# Reshaping a minibinder against a DUF5667 domain-containing protein

The starting design is an 89-residue minibinder that lies along a mostly helical stretch of its target, a DUF5667 domain-containing protein from Katanobacteria. Every structure and binding outcome described here is computed rather than measured.

Target sequence: MLTWDEGSELIPYSTFKDSLRKSMELDENEQPSAIAEAYVKFTRDLREQIPEDNPKRAKAELDEREAQALADYLESRRKPPSKLDDKTLTALSNSLTTISAFLETVDGKMPKTLSILHLDVNMQIMKNEEADY

Starting binder sequence: SNKMKKLIKKIKELANKVERLIKEKEERGKRLKEFLKAVKGHEDAEEEEVKKMIKELKQLIEDNEKDIKDLKESLKFLRKLAKYFEARQ

Folding the sequences together gives this model.
């Protein structure tokens, strides 16, 4: 792995953690969109710092697309998880899993609406695995 | 006869597919049970929407166990059928 792993705990990680701490101070109904936007910025900052020929670049690009999918989902007047395609469900699940892990590192708490969304998305993924037959 | 040997081979191939499907269903059952445990231990487990998920998860687990039971009966039948035709060669 390249120099990114060796010093990458610096600016994007601390910026995201600070954004999460600030989000916890918002009204609970405002926290989901604030967290999702902070996560989009975080994943974009990380992708921009990884050279295009680095093996980690493809994952960074995927992480950013998945973060954007969560932000887009929260902004729309949208379909329930049961109406989302598998790619979108996976994007939401991966983004929320990562956000949850970072919130834990700052002693933050996943907002209830995101927490329930995360369970609902994972439930739908499991239901869809059965329907593929 | 050559037709009998082809039939026996196809029965065994189908039995192998059923056995793989049983293993897939068993892995799904493990994942469903692990998820149910996580949902029950979740901070928001008392929310009505989460209670409905728990009920649905329990139903999914029961359905999956019934599927496994039915597939195991089918596998048993296919193996008996292959042995029956082998004895007639």
């Amino acid at each position: 792995m390249l120099t990114w792993d060796e010093g990458s705990e610096l600016i994007p990680y601390s910026t995201f953690k600070d954004s999460l701490r600030k989000s916890m101070e918002l009204d609970e109904n405002e926290q989901p969109s604030a967290i999702a936007e902070a996560y989009v910025k975080f994943t974009r900052d990380l992708r921009e710092q990884i050279p295009e020929d680095n093996p980690k670049r493809a994952k960074a690009e995927l992480d950013e697309r998945e973060a954007q999918a969560l932000a887009d989902y929260l902004e729309s007047r949208r379909k329930p998880p049961s109406k989302l395609d598998d790619k979108t469900l996976t994007a939401l699940s991966n983004s929320l899993t990562t956000i949850s892990a970072f919130l834990e590192t700052v002693d933050g708490k996943m907002p209830k609406t995101l927490s329930i969304l995360h369970l609902d998305v994972n439930m739908q993924i499991m239901k869809n695995e059965e329907a593929d037959y | 006869s050559n037709k009998m040997k082809k039939l026996i081979k196809k029965i065994k191939e189908l039995a192998n597919k059923v056995e793989r499907l049983i293993k897939e269903k068993e892995e799904r059952g493990k994942r469903l049970k692990e998820f149910l445990k996580a949902v029950k231990g979740h901070e928001d487990a008392e929310e009505e929407e989460v209670k409905k998920m728990i009920k649905e998860l329990k139903q999914l687990i029961e359905d999956n166990e019934k599927d496994i039971k039915d597939l195991k009966e089918s596998l048993k039948f296919l193996r008996k059928l292959a042995k029956y035709f082998e004895a007639r060669q």

The binder meets the target with its first two helices and the loop between them. At the centre, binder Leu32, Phe35, Val50, Met53 and Leu57 cover a nonpolar patch formed by target Leu119, Met123 and Met126. On one side, the binder's loop pairs Glu43 and Glu47 with target Lys109 and Lys112. On the other, binder Arg28, Arg31 and Glu56 form salt bridges with target Glu130, Glu129 and Lys127, respectively. Each variant is made from the best design so far, called the incumbent.

1. Predicted binding after F35V is far worse than that of the incumbent. In the binder's first helix, Phe35 rests against target Leu119, Asn122, Met123 and Met126, whereas the valine variant cannot be placed reliably on the target. Valine is also nonpolar, but it is probably too short to cover the surface that the ring spans. Phe35 stays.

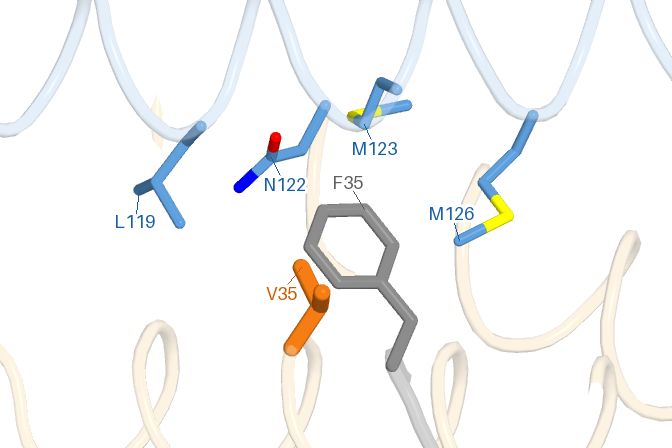
The F35V swap, with the old side chain in gray, the new one in orange, and target Leu119, Asn122, Met123 and Met126 in blue. Throughout, dashed lines are the polar contacts of just the one model drawn; the text counts only contacts that most of the models share.

2. The swap is M53Y, and the binder's modelled hold on the target is looser. Met53, in the binder's second helix, lies against target Leu119 and Asp120. With tyrosine there, no dependable bound arrangement emerges. A rigid ring with a polar tip may fit poorly where a flexible methionine can follow the surface. Met53 is retained.

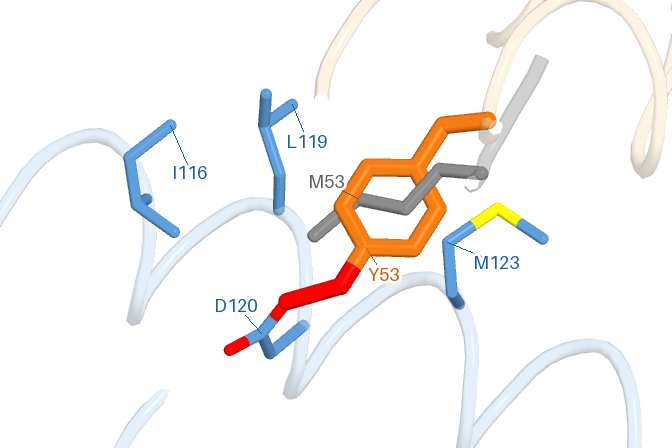
The M53Y swap beside target Ile116, Leu119, Asp120 and Met123.

3. Judged against the incumbent, K25R, E49W and E56V together confer greatly diminished predicted binding. Beforehand, binder Lys25 has no lasting target contact, Glu49 touches target Ile116 near the like-charged Asp120, and Glu56 lies against target Met123 while forming a salt bridge with Lys127. The variant's placement is uncertain. Losing the bridge or adding a bulky tryptophan could be responsible, but the effects cannot be separated, and the set is discarded.

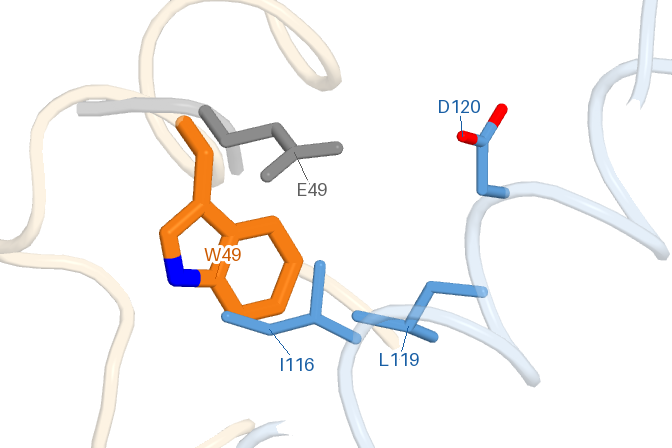
The E49W swap, laid onto the earlier design's pose, with target Ile116, Leu119 and Asp120.

4. According to the structural model, R31K leaves binding essentially unaffected. Arg31 in the binder's first helix forms a salt bridge with target Glu129, while the shorter lysine only grazes target Met126. Elsewhere, binder Met53 gains contact with target Met123, and binder Glu49 is no longer close to target Asp120. Either the bridge contributes little or these adjustments offset its loss. The incumbent stands.

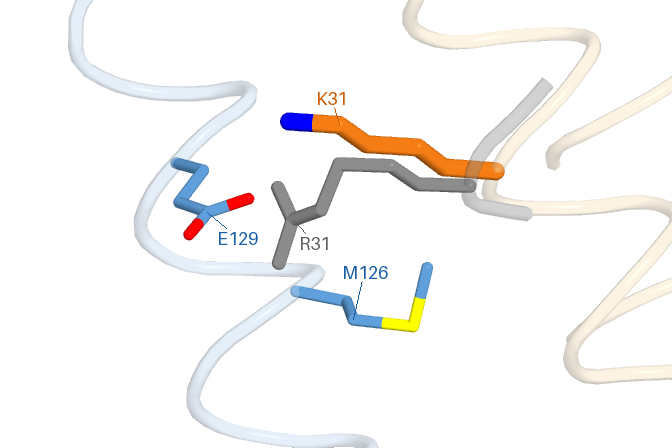
The R31K swap near target Met126 and Glu129.

5. Computed binding after G41S is on par with that of the incumbent. At the end of the binder's first helix, neither glycine nor serine keeps any contact with the target, so the added hydroxyl appears to have no partner there. The swap is not adopted.

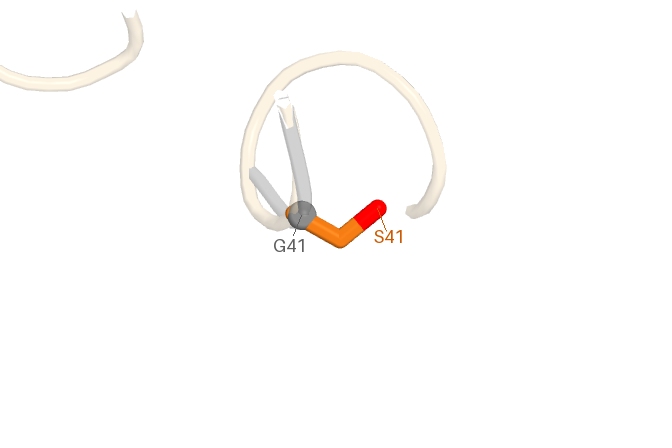
The G41S swap, with no target residue close enough to be drawn.

6. With E49A, the predicted hold is neither tighter nor looser. Glu49, in the binder's second helix, leans on target Ile116 but brings its negative charge near target Asp120. Alanine removes that charge and only brushes Ile116. Less repulsion may balance less packing, or both may be minor. Glu49 remains.

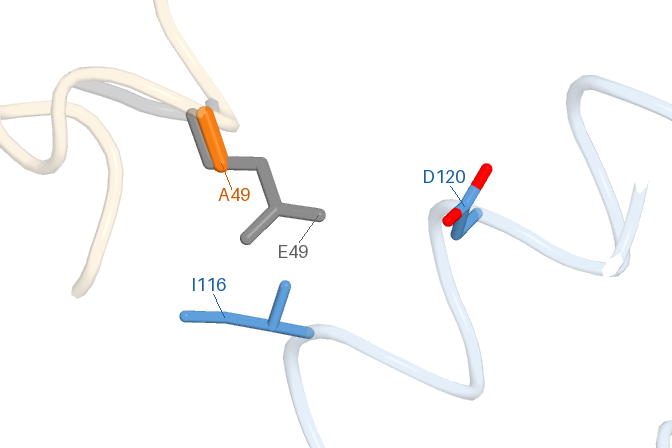
The E49A swap beside target Ile116 and Asp120.

7. Relative to the incumbent, L57H confers much weaker predicted binding. Leu57 in the binder's second helix sits against target Met123, and the histidine variant has no trustworthy placement. A likely explanation is that histidine's polar ring needs hydrogen-bond partners, which a methionine surface supplies poorly. Leu57 is kept.

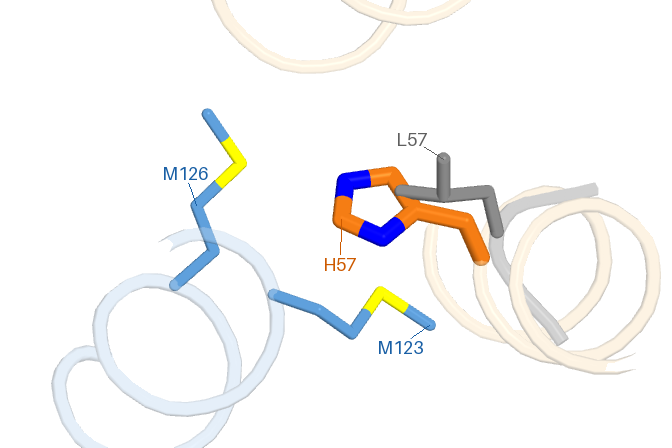
The L57H swap, laid onto the earlier design's pose, with target Met123 and Met126.

8. In the model, D44S leaves binding about where it was. Asp44 in the binder's loop touches target Lys112 and hydrogen-bonds to target Ser115. Serine gives up both interactions and meets target Ile116 instead, which suggests that the aspartate's contacts are replaceable. The incumbent is unchanged.

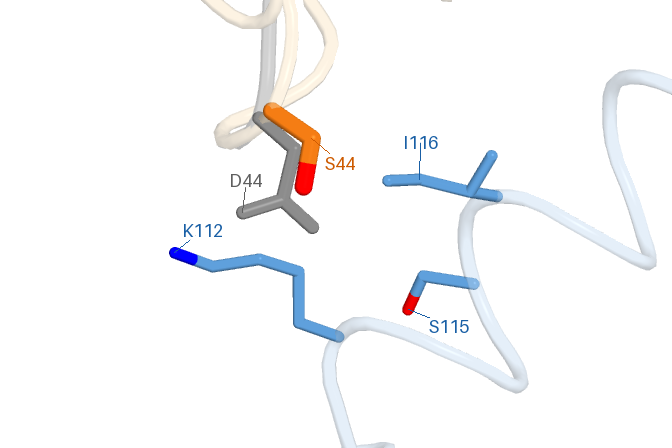
The D44S swap with target Lys112, Ser115 and Ile116.

9. Predicted binding after K25R, K58E and D67T is better than that of the incumbent. Where binder Lys25 had no stable partner, Arg25 reaches from the first helix to form a salt bridge with target Glu130 and lie against target Tyr133. In the second helix, Thr67 makes no lasting contact but removes the negative charge that Asp67 held near Glu130. Position 58 stays out of the interface. Meanwhile, binder Met53 picks up target Met123, and binder Glu47 loses target Ile116. Better charge matching around Glu130 is a plausible cause, although no single swap can be credited. All three are carried forward in the new incumbent.

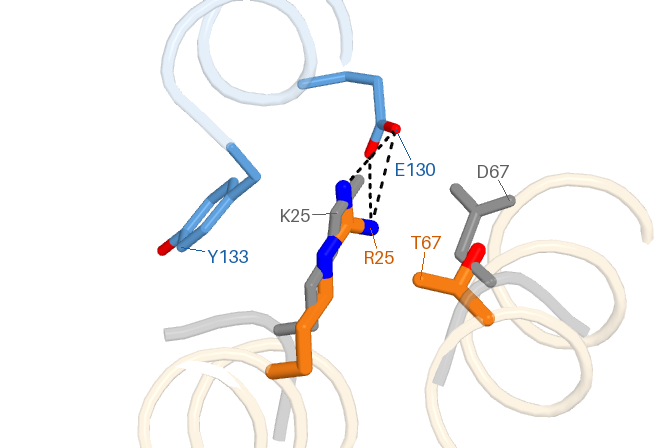
The K25R and D67T swaps with target Glu130 and Tyr133.

10. The swap is E56L, and the computed hold is far looser. Binder Glu56 forms a salt bridge with target Lys127, whereas leucine makes only glancing contact with Lys127 and Met123. The position seems to need a partner for the lysine's charge more than extra nonpolar surface. The same loss may have contributed in variant 3, which put valine here. Glu56 stays.

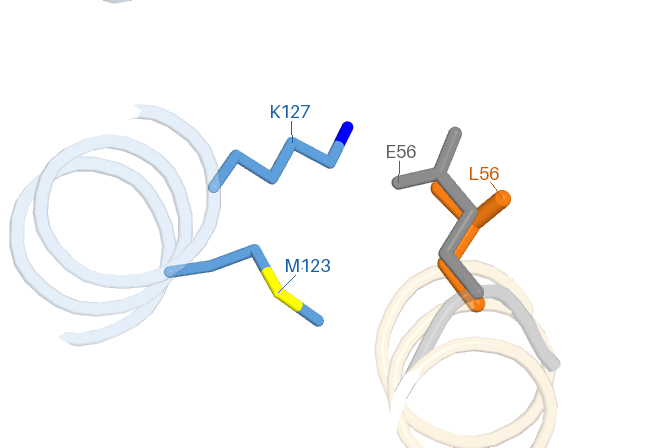
The E56L swap beside target Met123 and Lys127.

11. Judged against the incumbent, E49K confers no appreciable change in predicted binding. Binder Lys49 trades the glutamate's contact with target Ile116 for packing and a salt bridge with target Asp120. Turning repulsion into attraction looks favorable, but an ion pair can be worth little where water competes for both charges, as it may here. The swap is set aside.

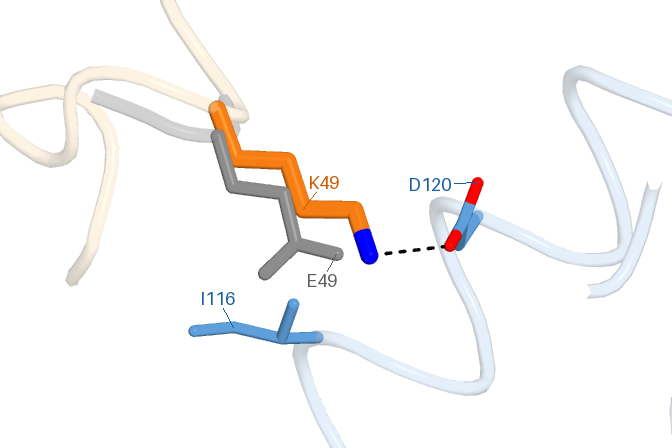
The E49K swap beside target Ile116 and Asp120.

12. According to the structural model, E49N leaves binding much the same. The neutral asparagine removes the binder's like charge near target Asp120 and scarcely reaches target Ile116. Glutamate, alanine, lysine and asparagine all fare similarly, so position 49 appears to carry little of the interface. The incumbent again stands.

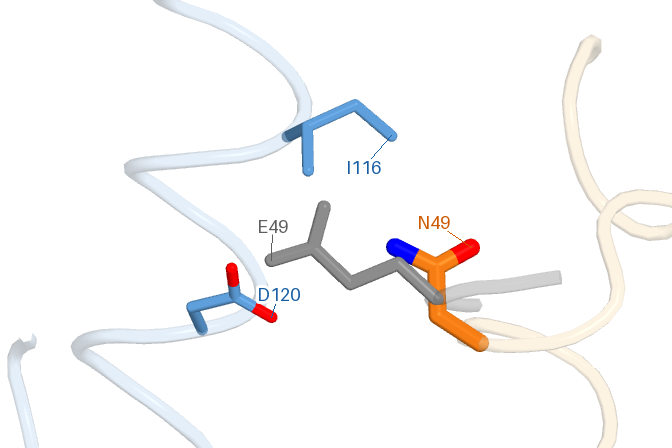
The E49N swap beside target Ile116 and Asp120.

13. Modelled binding after E24L is better than that of the incumbent. Glu24 in the binder's first helix only skims target Tyr133, while leucine settles against it. Binder Glu49 also ceases to lie close to target Asp120, though the earlier swaps suggest that this matters little. The gain more likely comes from giving the aromatic ring a nonpolar neighbor. Leu24 joins the incumbent.

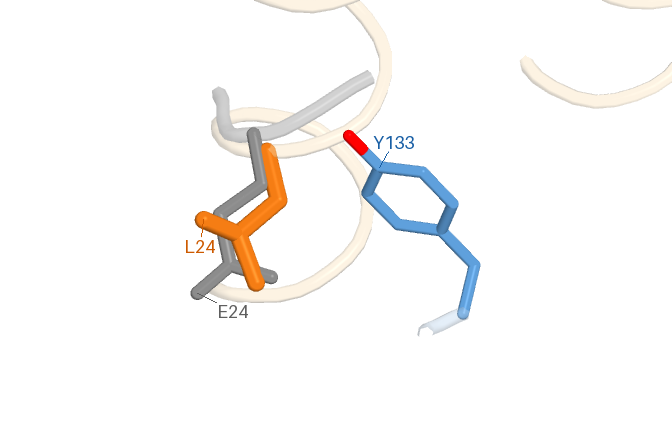
The E24L swap next to target Tyr133.

14. With D44N, the expected hold is neither tighter nor looser. Binder Asn44 keeps the hydrogen bond to target Ser115 but loses contact with target Lys112. Elsewhere, binder Glu49 rests on target Ile116 and again approaches target Asp120. As with serine, the result implies that the negative charge at position 44 is dispensable. The swap is not carried forward.

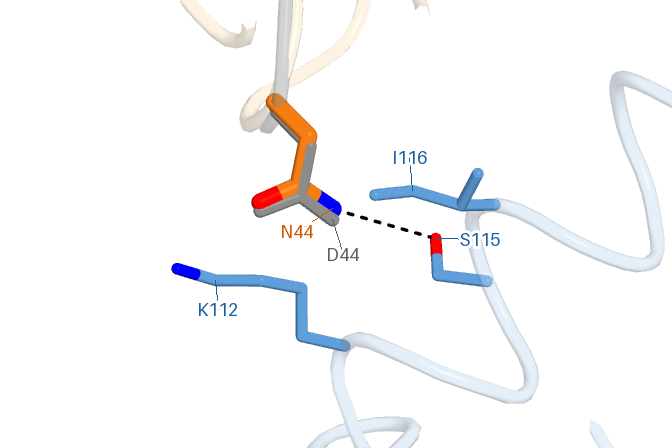
The D44N swap with target Lys112, Ser115 and Ile116.

15. Compared with the incumbent, R31V, F35M and H42N together confer sharply diminished predicted binding. In the incumbent, Arg31 touches target Met126 and pairs with target Glu129, Phe35 covers target Asn122, Met123 and Met126, and the loop's His42 rests on target Leu119. The variant yields no reliable complex from which to read new contacts. Variant 1 makes the loss of the phenyl ring a reasonable suspect, but the other swaps may share the blame. None is kept.

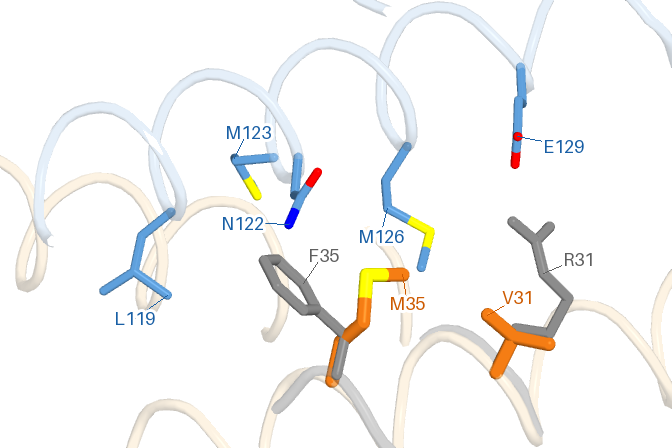
The F35M and R31V swaps, laid onto the earlier design's pose, with target Leu119, Asn122, Met123, Met126 and Glu129.

16. In the model, the combination of R28H, E43L and D44Y greatly decreases binding. Binder Arg28 lies against target Glu130 and Tyr133, forms a salt bridge with Glu130 and hydrogen-bonds to the backbone of target Met126. His28 still touches these residues but makes neither polar interaction. In the binder's loop, Leu43 stays against target Lys109 without the salt bridge, and Tyr44 meets target Lys112 and Ser115 without the aspartate's hydrogen bond. The binder also shifts on the target, perhaps because it has lost charge pairs at both ends of the interface. The combination is dropped.

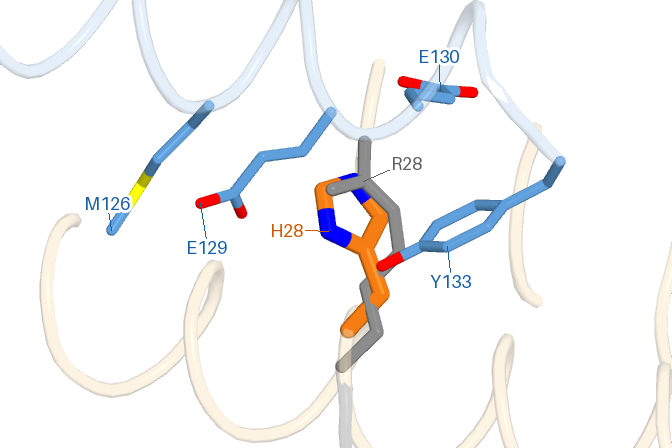
The R28H swap with target Met126, Glu129, Glu130 and Tyr133.

17. Predicted binding after D44Y alone is better than that of the incumbent. Binder Tyr44 gives up the hydrogen bond to target Ser115 and lies against both Ser115 and Lys112, while binder Glu49 comes near target Asp120 again. The broad ring probably offers packing that aspartate, serine and asparagine are too small to provide. This points to R28H, E43L or both as the likely source of the loss in variant 16, and shows how a useful swap can be hidden by its companions. Tyr44 is adopted.

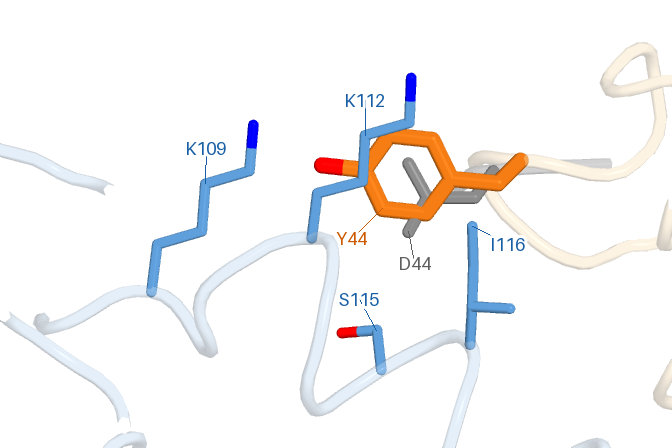
The D44Y swap with target Lys109, Lys112, Ser115 and Ile116.

The best design overall is variant 17, which carries E24L, K25R, D44Y, K58E and D67T. It is predicted to bind far better than the starting design, and its interface is modelled with confidence.

Final binder sequence: SNKMKKLIKKIKELANKVERLIKLREERGKRLKEFLKAVKGHEYAEEEEVKKMIKELEQLIEDNEKTIKDLKESLKFLRKLAKYFEARQ

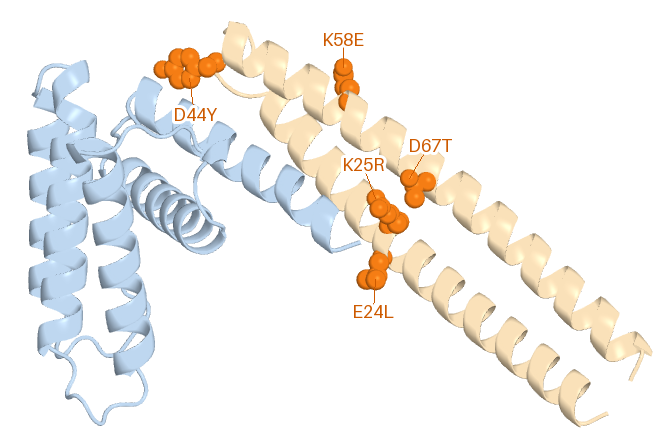
The whole final complex, with the target in pale blue, the binder in pale orange, and the side chains that differ from the start as orange spheres.

For this target, the predictions favor a closely fitted nonpolar centre over target Leu119, Met123 and Met126. The binder does best with an aromatic ring at position 35, a flexible methionine at 53 and a leucine at 57, supported by the untested Leu32 and Val50. Around that centre, they favor complementary charges. The clearest case is binder Glu56 opposite target Lys127. The evidence for binder Arg25 and Arg28 near target Glu130, a neutral residue at binder position 67, and binder Glu43 opposite target Lys109 comes only from combined swaps.

At the ends of the interface, the predictions reward added packing, with binder Leu24 against target Tyr133 and binder Tyr44 against target Lys112 and Ser115. Binder positions 31, 41 and 49 tolerate the single swaps tried but gain nothing from them. The changes the predictions argue against are shrinking Phe35, putting polar rings at positions 53 or 57, replacing Glu56 with a nonpolar side chain, and giving up the salt bridges of Arg28 and Glu43 together.